# Substitutions in a nanobody against ribosomal protein uL30m

Our target was the large ribosomal subunit protein uL30m from Trebouxiophyceae.

Target sequence: MSAEPVRKLYITLRRSFAGTRETQRKTLESLGLRYREQTVIQNNDGCTRGAISKVKHLVEVETDQAFAARKAAEAAARAAREPIRVLHPR

Starting nanobody, numbered sequentially along the chain: QVQLVETGGGLVQPGGSLRLSCTASGFTVSDYEMHWVRQAPGKGLEWLSSISDYDGYTSYADSVKGRFTISRDNAKNTLYLQMNSLQPDDTAVYFCARITADEYRTARIYWGQGTQVTVSS

Predicted structure:
């Protein structure tokens, strides 16, 4: 596996705002997280990592590769319950 | 209005090569992080490769590294997957995908319809 620079972070809010402190809510707002199961894309910089550390118990962080793989797995699980629609080529 | 159309699939013998194309409509391919995934019969989707929107940095799954190459042609607004040394286990429907942030920074993913690749003697 080659070393890949992680340029973007995919941050998913996994727990609701209920019971969060005001400083944690402001941190979530600064990250752009507004509702549970929302994934936001942020640059991998010190400010973003600092914000994540303040709310790390509420969020899950993924690389773009991991996010794409997870969304692919979720689509496959939905297809097992519902057929994948095939659109006609144009 | 965002559309992704994969082409170039087909039947190929083991050890053969194919180049898949993903032609985009409604957006410029180089402005977005683009991916290839595949779904083998009776299996879940597997991530294969990506190309960055910023600098064009490419990444590959270990299962295809060294055999597959992602690229793009901005003049044709098309994403490519060059597949070499194909084996029967590479048989799958191959999809291209666009990942983007909407106006609220929420990640969204758009899929094409897929193209079938069959590796068999």
């Amino acid at each position: 596996m080659s070393a890949e620079p992680v340029r973007k972070l995919y941050i998913t809010l996994r727990r609701s705002f209920a019971g969060t402190r005001e400083t944690q809510r402001k941190t979530l707002e600064s990250l752009g997280l507004r509702y549970r199961e929302q994934t936001v894309i942020q640059n991998n910089d010190g400010c973003t990592r600092g914000a994540i550390s303040k709310v790390k118990h509420l969020v899950e962080v993924e690389t773009d590769q991991a996010f794409a793989a997870r969304k692919a797995a979720e689509a496959a699980a939905r297809a097992a319950r519902e057929p994948i629609r095939v659109l006609h080529p144009r | 209005q965002v559309q992704l159309v994969e082409t170039g699939g087909g039947l190929v013998q083991p050890g053969g090569s194919l180049r898949l194309s993903c032609t985009a409509s409604g957006f410029t391919v180089s402005d977005y992080e683009m991916h290839w995934v595949r779904q083998a019969p009776g299996k879940g989707l597997e991530w294969l490769s990506s190309i960055s929107d910023y600098d064009g940095y490419t990444s590959y799954a270990d299962s295809v590294k060294g055999r597959f190459t992602i690229s793009r042609d901005n003049a044709k607004n098309t994403l490519y997957l060059q597949m070499n040394s194909l084996q029967p286990d590479d048989t799958a429907v191959y999809f291209c995908a666009r990942i983007t942030a909407d106006e609220y920074r929420t990640a969204r993913i758009y899929w094409g319809q897929g193209t079938q690749v069959t590796v068999s003697s």

Every structure and every effect on binding here was predicted by computer rather than measured.

## E33R and D53L

The E33R/D53L variant was predicted to bind far worse than the starting design, our first template. In that template, the binder's Glu33 hydrogen-bonded to target Tyr10, and its Asp53 formed a salt bridge with target Lys8. The variant could not be placed reliably. Removing two acids and adding a positive charge near Lys8 may have been costly, but we could not separate the substitutions.

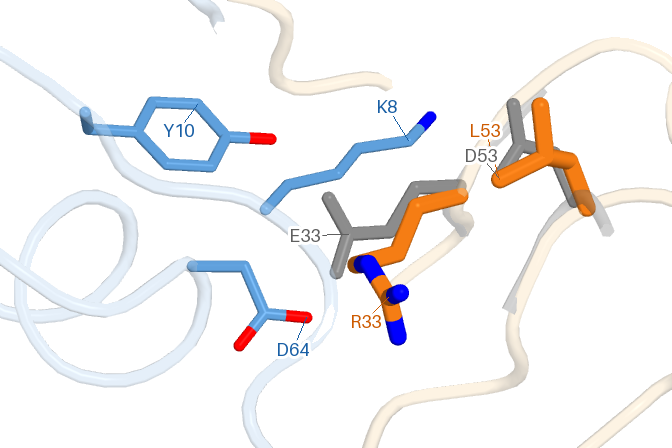
E33R and D53L laid onto the template's pose, with old side chains in gray, new ones in orange, and target Lys8, Tyr10 and Asp64 in blue. Each close-up shows one of several predicted models, with close polar atoms joined by dashes; some don't hold up in repeat predictions, and the text doesn't count them.

## S59N

Against the target, the S59N variant performed on par with the template in the prediction. Ser59, in the binder's CDR2, only grazed target Glu4, whereas asparagine rested against it. The closer contact brought no evident gain, and serine stayed.

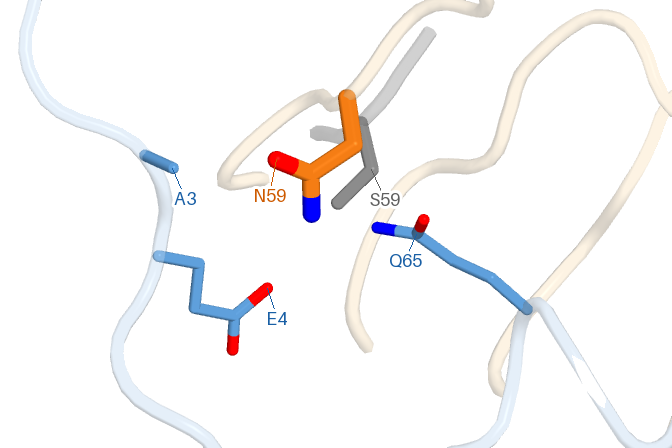
S59N beside target Ala3, Glu4 and Gln65.

## R105S

In the R105S variant, predicted binding was about as strong as in the template. This CDR3 position gave up a hydrogen bond to target Gln42 and picked up contact with target Val40, while binder Trp111 lost contact with target Lys71. The backbone hydrogen bond to target Ile41 survived, suggesting that the long side chain was dispensable. The template was unchanged.

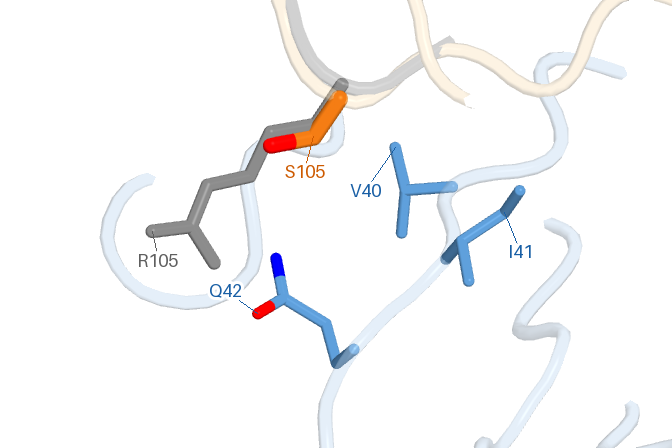
R105S with target Val40, Ile41 and Gln42.

## T106Q

The T106Q variant's computed affinity seemed lower than the template's. Binder Thr106 had hydrogen-bonded to Gln38 on a target strand. Glutamine can form such bonds too, but its longer reach may have been a poor fit; the modelled complex was too uncertain to tell.

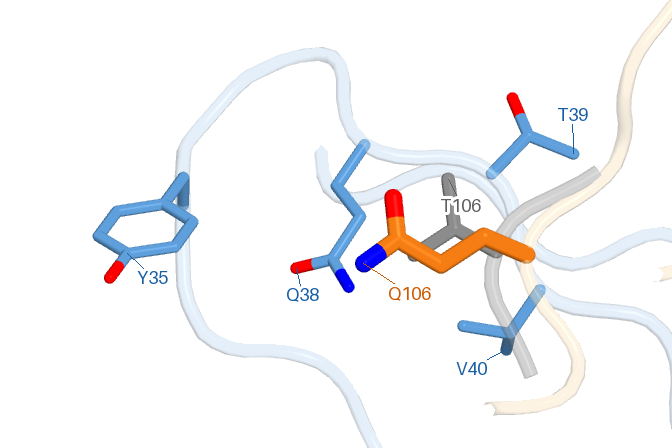
T106Q near target Tyr35, Gln38, Thr39 and Val40.

## I99H

Introduced into the binder, I99H compromised the predicted affinity. Ile99 of CDR3 had sat against a hydrophobic patch made of target Tyr10, Phe67 and Ala68. No dependable arrangement emerged for histidine, whose flat, polar ring presumably suited that patch less well.

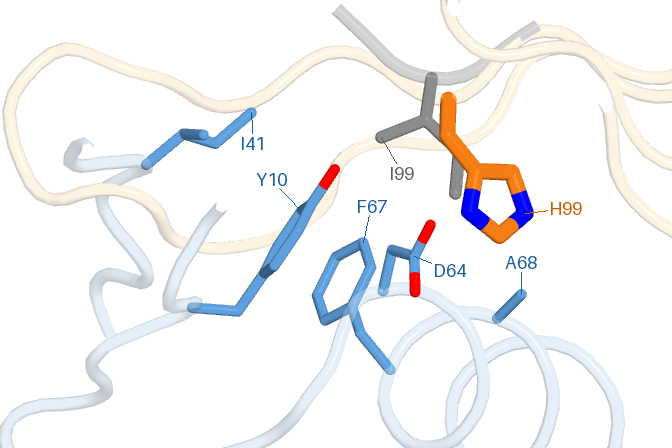
I99H laid onto the template's pose, among target Tyr10, Phe67 and Ala68.

## E33Y

The E33Y variant was predicted to associate less readily than the template. Glu33 of CDR1 lay close to target Asp64, so you might have expected relief from removing a like charge. But it also bonded to target Tyr10. Losing that bond or adding bulk may have outweighed any relief, though the variant's contacts remained unresolved.

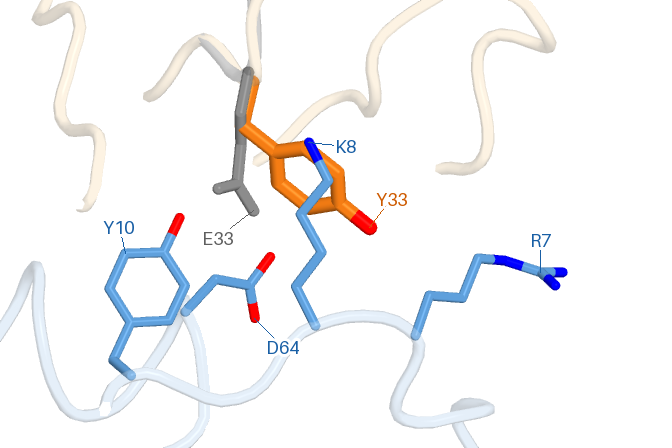
E33Y laid onto the template's pose, near target Lys8, Tyr10 and Asp64.

## D55Q and Y57K

The D55Q/Y57K variant probably bound worse, according to the calculation. In CDR2, Asp55 had formed a salt bridge with target Arg7, and Tyr57 had leaned on target Glu4 and Pro5. The variant had no trustworthy placement, and the missing charge, the missing ring or both could have been responsible.

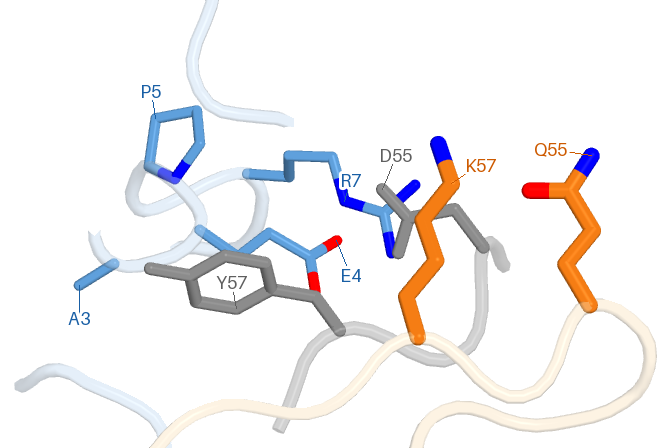
D55Q and Y57K with target Glu4, Pro5 and Arg7.

## D53E

Against the target, the D53E variant was predicted to perform better than the template. Both acids formed a salt bridge with target Lys8, so the contacts alone did not explain the gain. Perhaps glutamate's extra methylene let the charges meet more comfortably. This variant became the template.

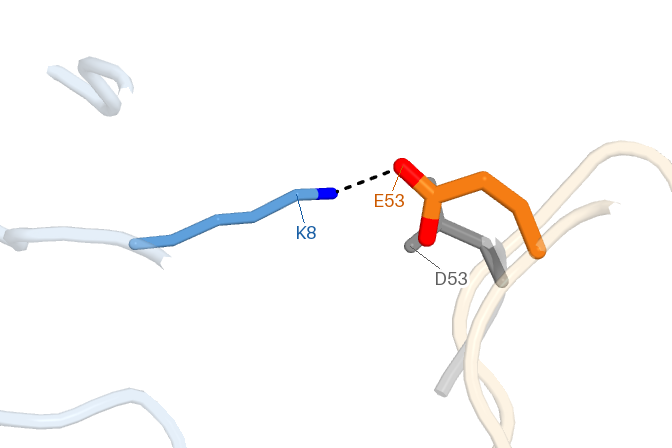
D53E and target Lys8.

## T100G

In the T100G variant, modelled binding was stronger than in the template. Threonine and glycine alike only brushed target Ile41, and binder Arg105 actually lost its hydrogen bond to target Gln42. The contacts offered no explanation, although glycine may have let CDR3 settle with less strain. T100G joined D53E in the template.

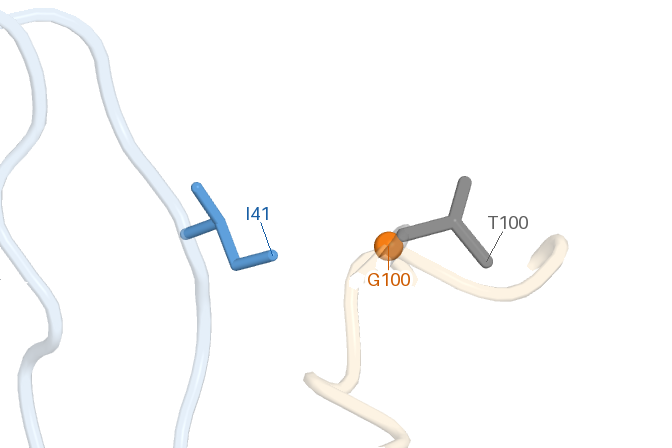
T100G next to target Ile41.

## A107V

The A107V variant's predicted affinity appeared far lower than the template's. Binder Ala107 had nestled among target Tyr10, Thr39, Ile41 and Phe67, with a backbone hydrogen bond to Thr39. The variant yielded no convincing complex. Valine's two extra methyl groups may have been hard to accommodate so near the target strand.

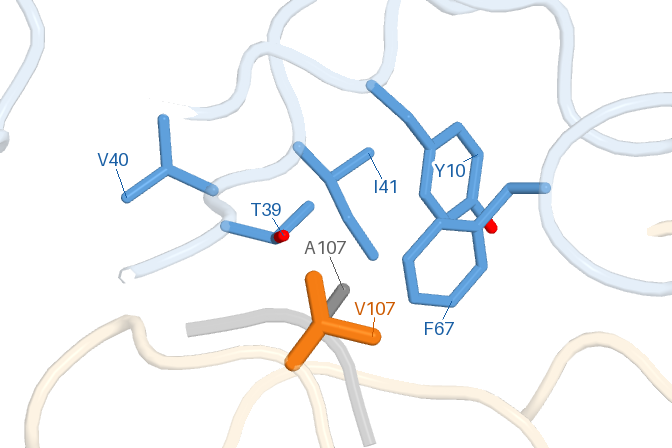
A107V among target Tyr10, Thr39, Ile41 and Phe67.

## S59I

Introduced into the binder, S59I severely compromised the computed affinity. In this template, Ser59 rested against target Glu4; isoleucine lost that contact and only skimmed target Gln65. Binder Trp111 gained contact with target Ala75, while binder Ile109 lost target Ala68. Since asparagine had been tolerated, the position seemed to prefer a polar side chain.

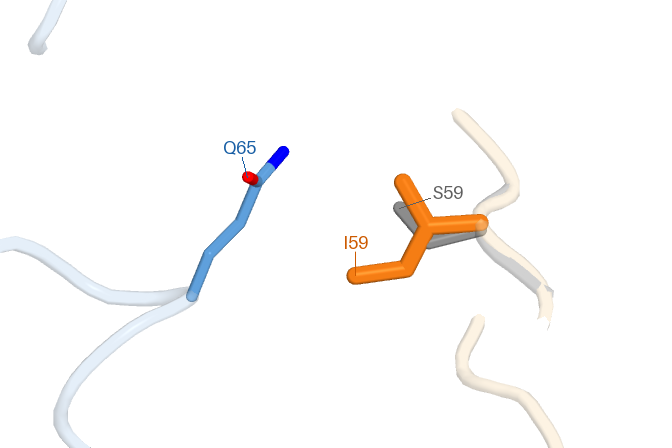
S59I near target Gln65, with the old binder laid onto the new pose.

## S50D and T106L

The S50D/T106L variant was expected to associate far less readily than the template. Binder Ser50 had lightly touched target Asp64, so an aspartate there risked repulsion. Leucine, meanwhile, lacked the hydroxyl of binder Thr106, which had bonded to target Gln38. Either could have hurt, and the variant's placement was too doubtful to say more.

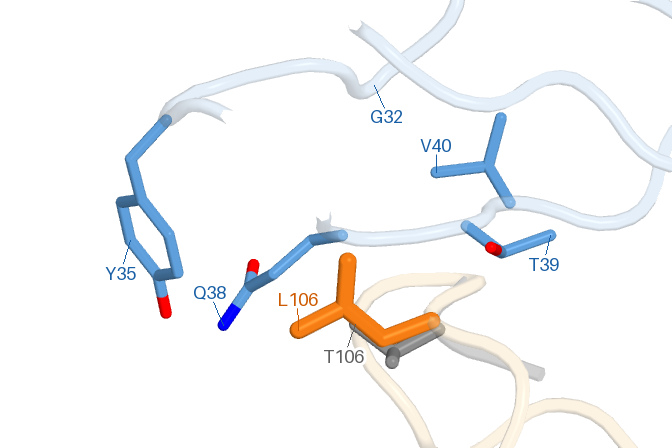
T106L near target Tyr35, Gln38, Thr39 and Val40.

## S52R and I99E

The S52R/I99E variant most likely bound far worse, by the prediction. Binder Ser52 had been just within reach of target Arg7, an unwelcoming neighbour for another arginine. Glutamate in place of binder Ile99 would have brought charge to the target's hydrophobic patch. Both explanations were inferences, as no reliable complex emerged.

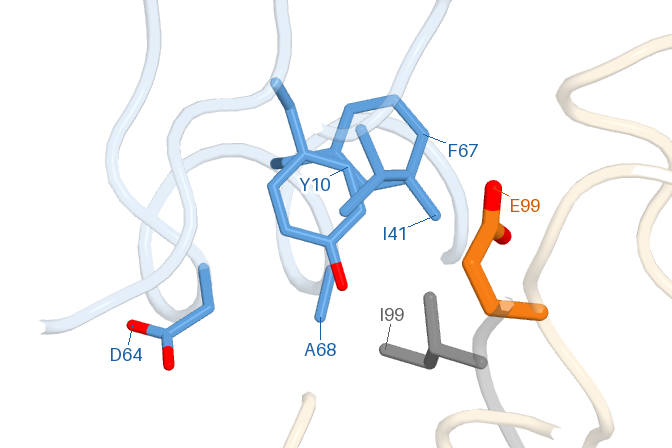
I99E with target Tyr10, Asp64, Phe67 and Ala68.

## S50L and R105G

Against the target, the S50L/R105G variant outperformed the template in the calculation. Binder Leu50 now pressed against target Asp64, which serine had hardly reached. Binder Arg105 had hydrogen-bonded to the backbones of target Ser30 and Ile41, whereas glycine made only glancing contact with target Gln38, Thr39 and Val40. Next door, binder Thr106 gained a hydrogen bond to target Tyr35.

Fuller packing, a more pliable loop or both might have helped. The two substitutions entered the template together.

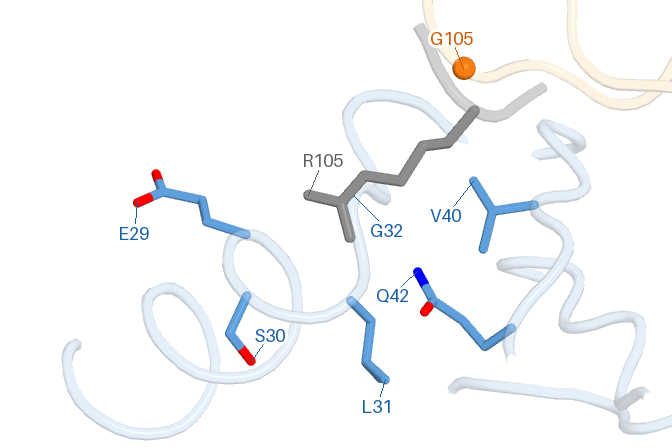
R105G with target Ser30, Val40 and Gln42.

## Y57F and R108S

In the Y57F/R108S variant, predicted binding was weaker than in the new template. Binder Tyr57 by now hydrogen-bonded to target Glu4 and lay against target Arg7. Phenylalanine touched target Pro5 and Arg7 but lost the bond. That made the hydroxyl a plausible cause, although R108S could have acted indirectly, with neither residue there in lasting contact with the target.

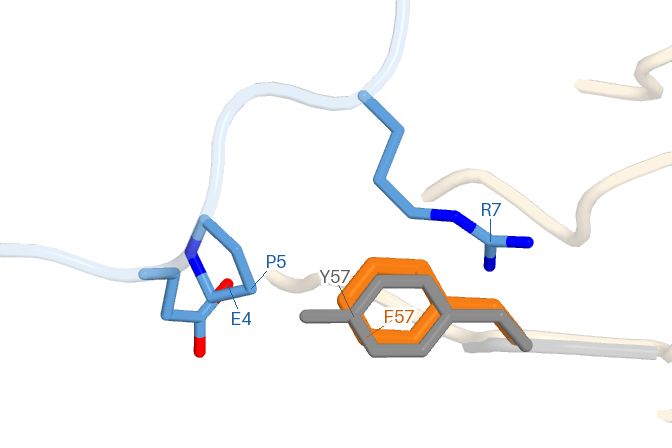
Y57F beside target Glu4, Pro5 and Arg7.

## Y57Q

The Y57Q variant's modelled affinity seemed far lower than the template's. Glutamine still lay against target Arg7 and even hydrogen-bonded to it, but the bond to target Glu4 was gone. This suggested that the target loop favored tyrosine's combination of a broad ring and a far-reaching hydroxyl.

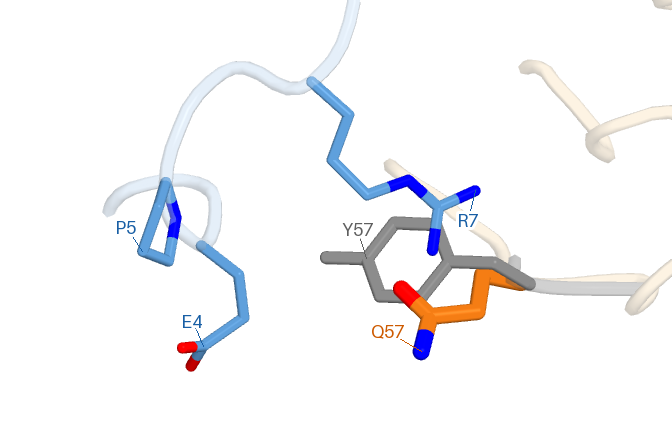
Y57Q beside target Glu4, Pro5 and Arg7.

## A107V on the template carrying S50L and R105G

Introduced into this later template, A107V reduced the predicted affinity. This time we could follow valine: it kept all of alanine's contacts, including the backbone bond to target Thr39, and added target Val40. Binder Ile109 also reached target Phe67. The extra contacts did not account for the loss, but crowding would have fitted both valine results.

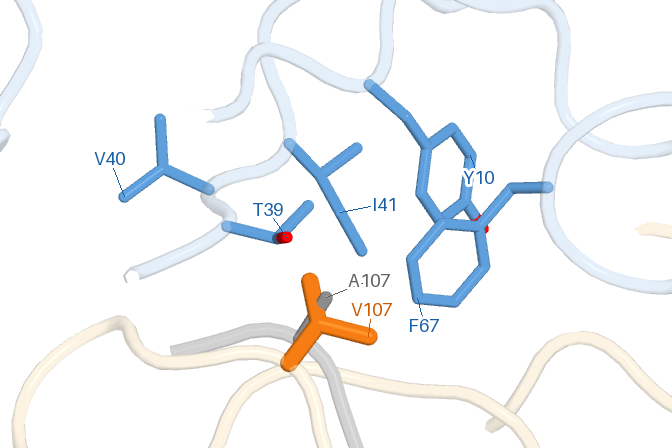
A107V with target Tyr10, Thr39, Val40, Ile41 and Phe67.

## I109Q and Y110R

The I109Q/Y110R variant was predicted to associate less readily than the template. Binder position 109 lay against target Lys71 before and after, and position 110 had no consistent contact in either, so the cause was unclear. Glutamine may have matched the lysine's hydrocarbon stem less well, or arginine may have disturbed CDR3.

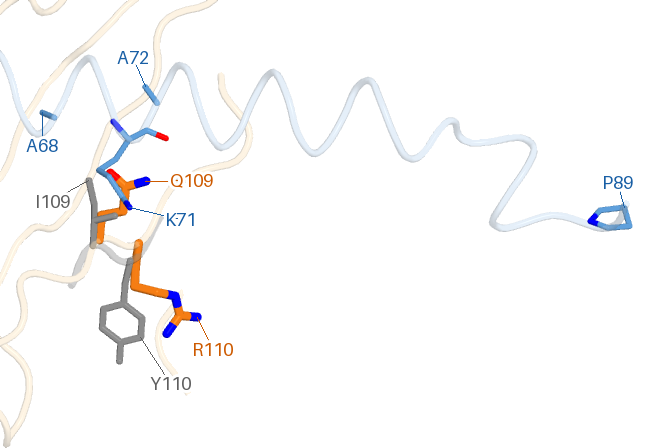
I109Q and Y110R with target Ala68, Lys71, Ala72 and Pro89.

## G105A

The G105A variant probably bound worse than the template, as modelled. Both residues only skirted the target strand, glycine at Gln38 to Val40 and alanine at Thr39 to Ile41. Arginine and serine had been roughly interchangeable here, so glycine's backbone freedom seemed a likelier explanation than side-chain size.

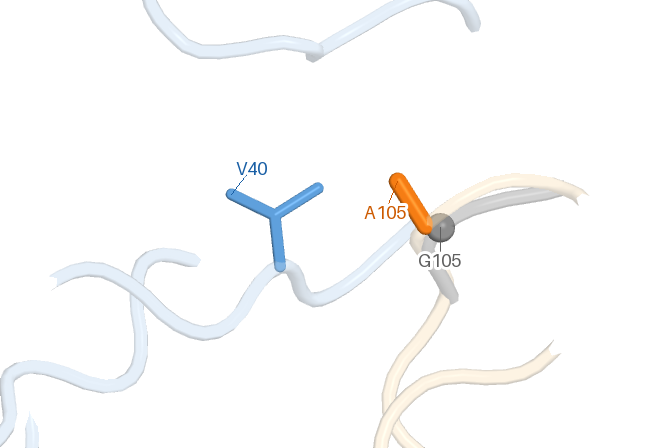
G105A near target Val40.

## The design with S50L, D53E, T100G and R105G

The best design overall carried these four substitutions. It was predicted to bind far better than the start, with a confidently modelled interface.

Final sequence: QVQLVETGGGLVQPGGSLRLSCTASGFTVSDYEMHWVRQAPGKGLEWLSLISEYDGYTSYADSVKGRFTISRDNAKNTLYLQMNSLQPDDTAVYFCARIGADEYGTARIYWGQGTQVTVSS

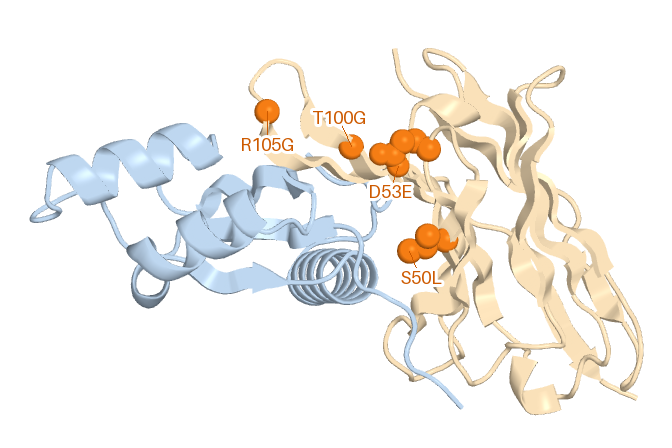
The whole final complex, with the target pale blue, the binder pale orange, and side chains that differ from the start as orange spheres.

## What this target wanted from a binder

Near the target's N-terminus, the predictions favored complementary charges and polar groups. Binder Glu33 and Glu53 paired with target Lys8, with glutamate preferred to aspartate at 53, and binder Asp55 paired with target Arg7. Target Glu4 was met by the binder's Tyr57, Ser59 and Lys65.

Along the target's helix, they favored hydrophobic side chains: binder Ile99 on the patch of Tyr10, Phe67 and Ala68, and binder Ile109 and Trp111 against Lys71. Binder Leu50 added packing on target Asp64, though it was never tested alone.

Beside the target's strand, they favored a compact, pliable CDR3, with glycines at 100 and 105, Thr106 bonding to target Tyr35 and Gln38, and a small Ala107 pairing with the backbone of target Thr39.

They argued against removing the binder's interface acids, putting polar residues at 99 or isoleucine at 59, replacing Tyr57, and enlarging 106 or 107, even when a larger side chain made more contacts.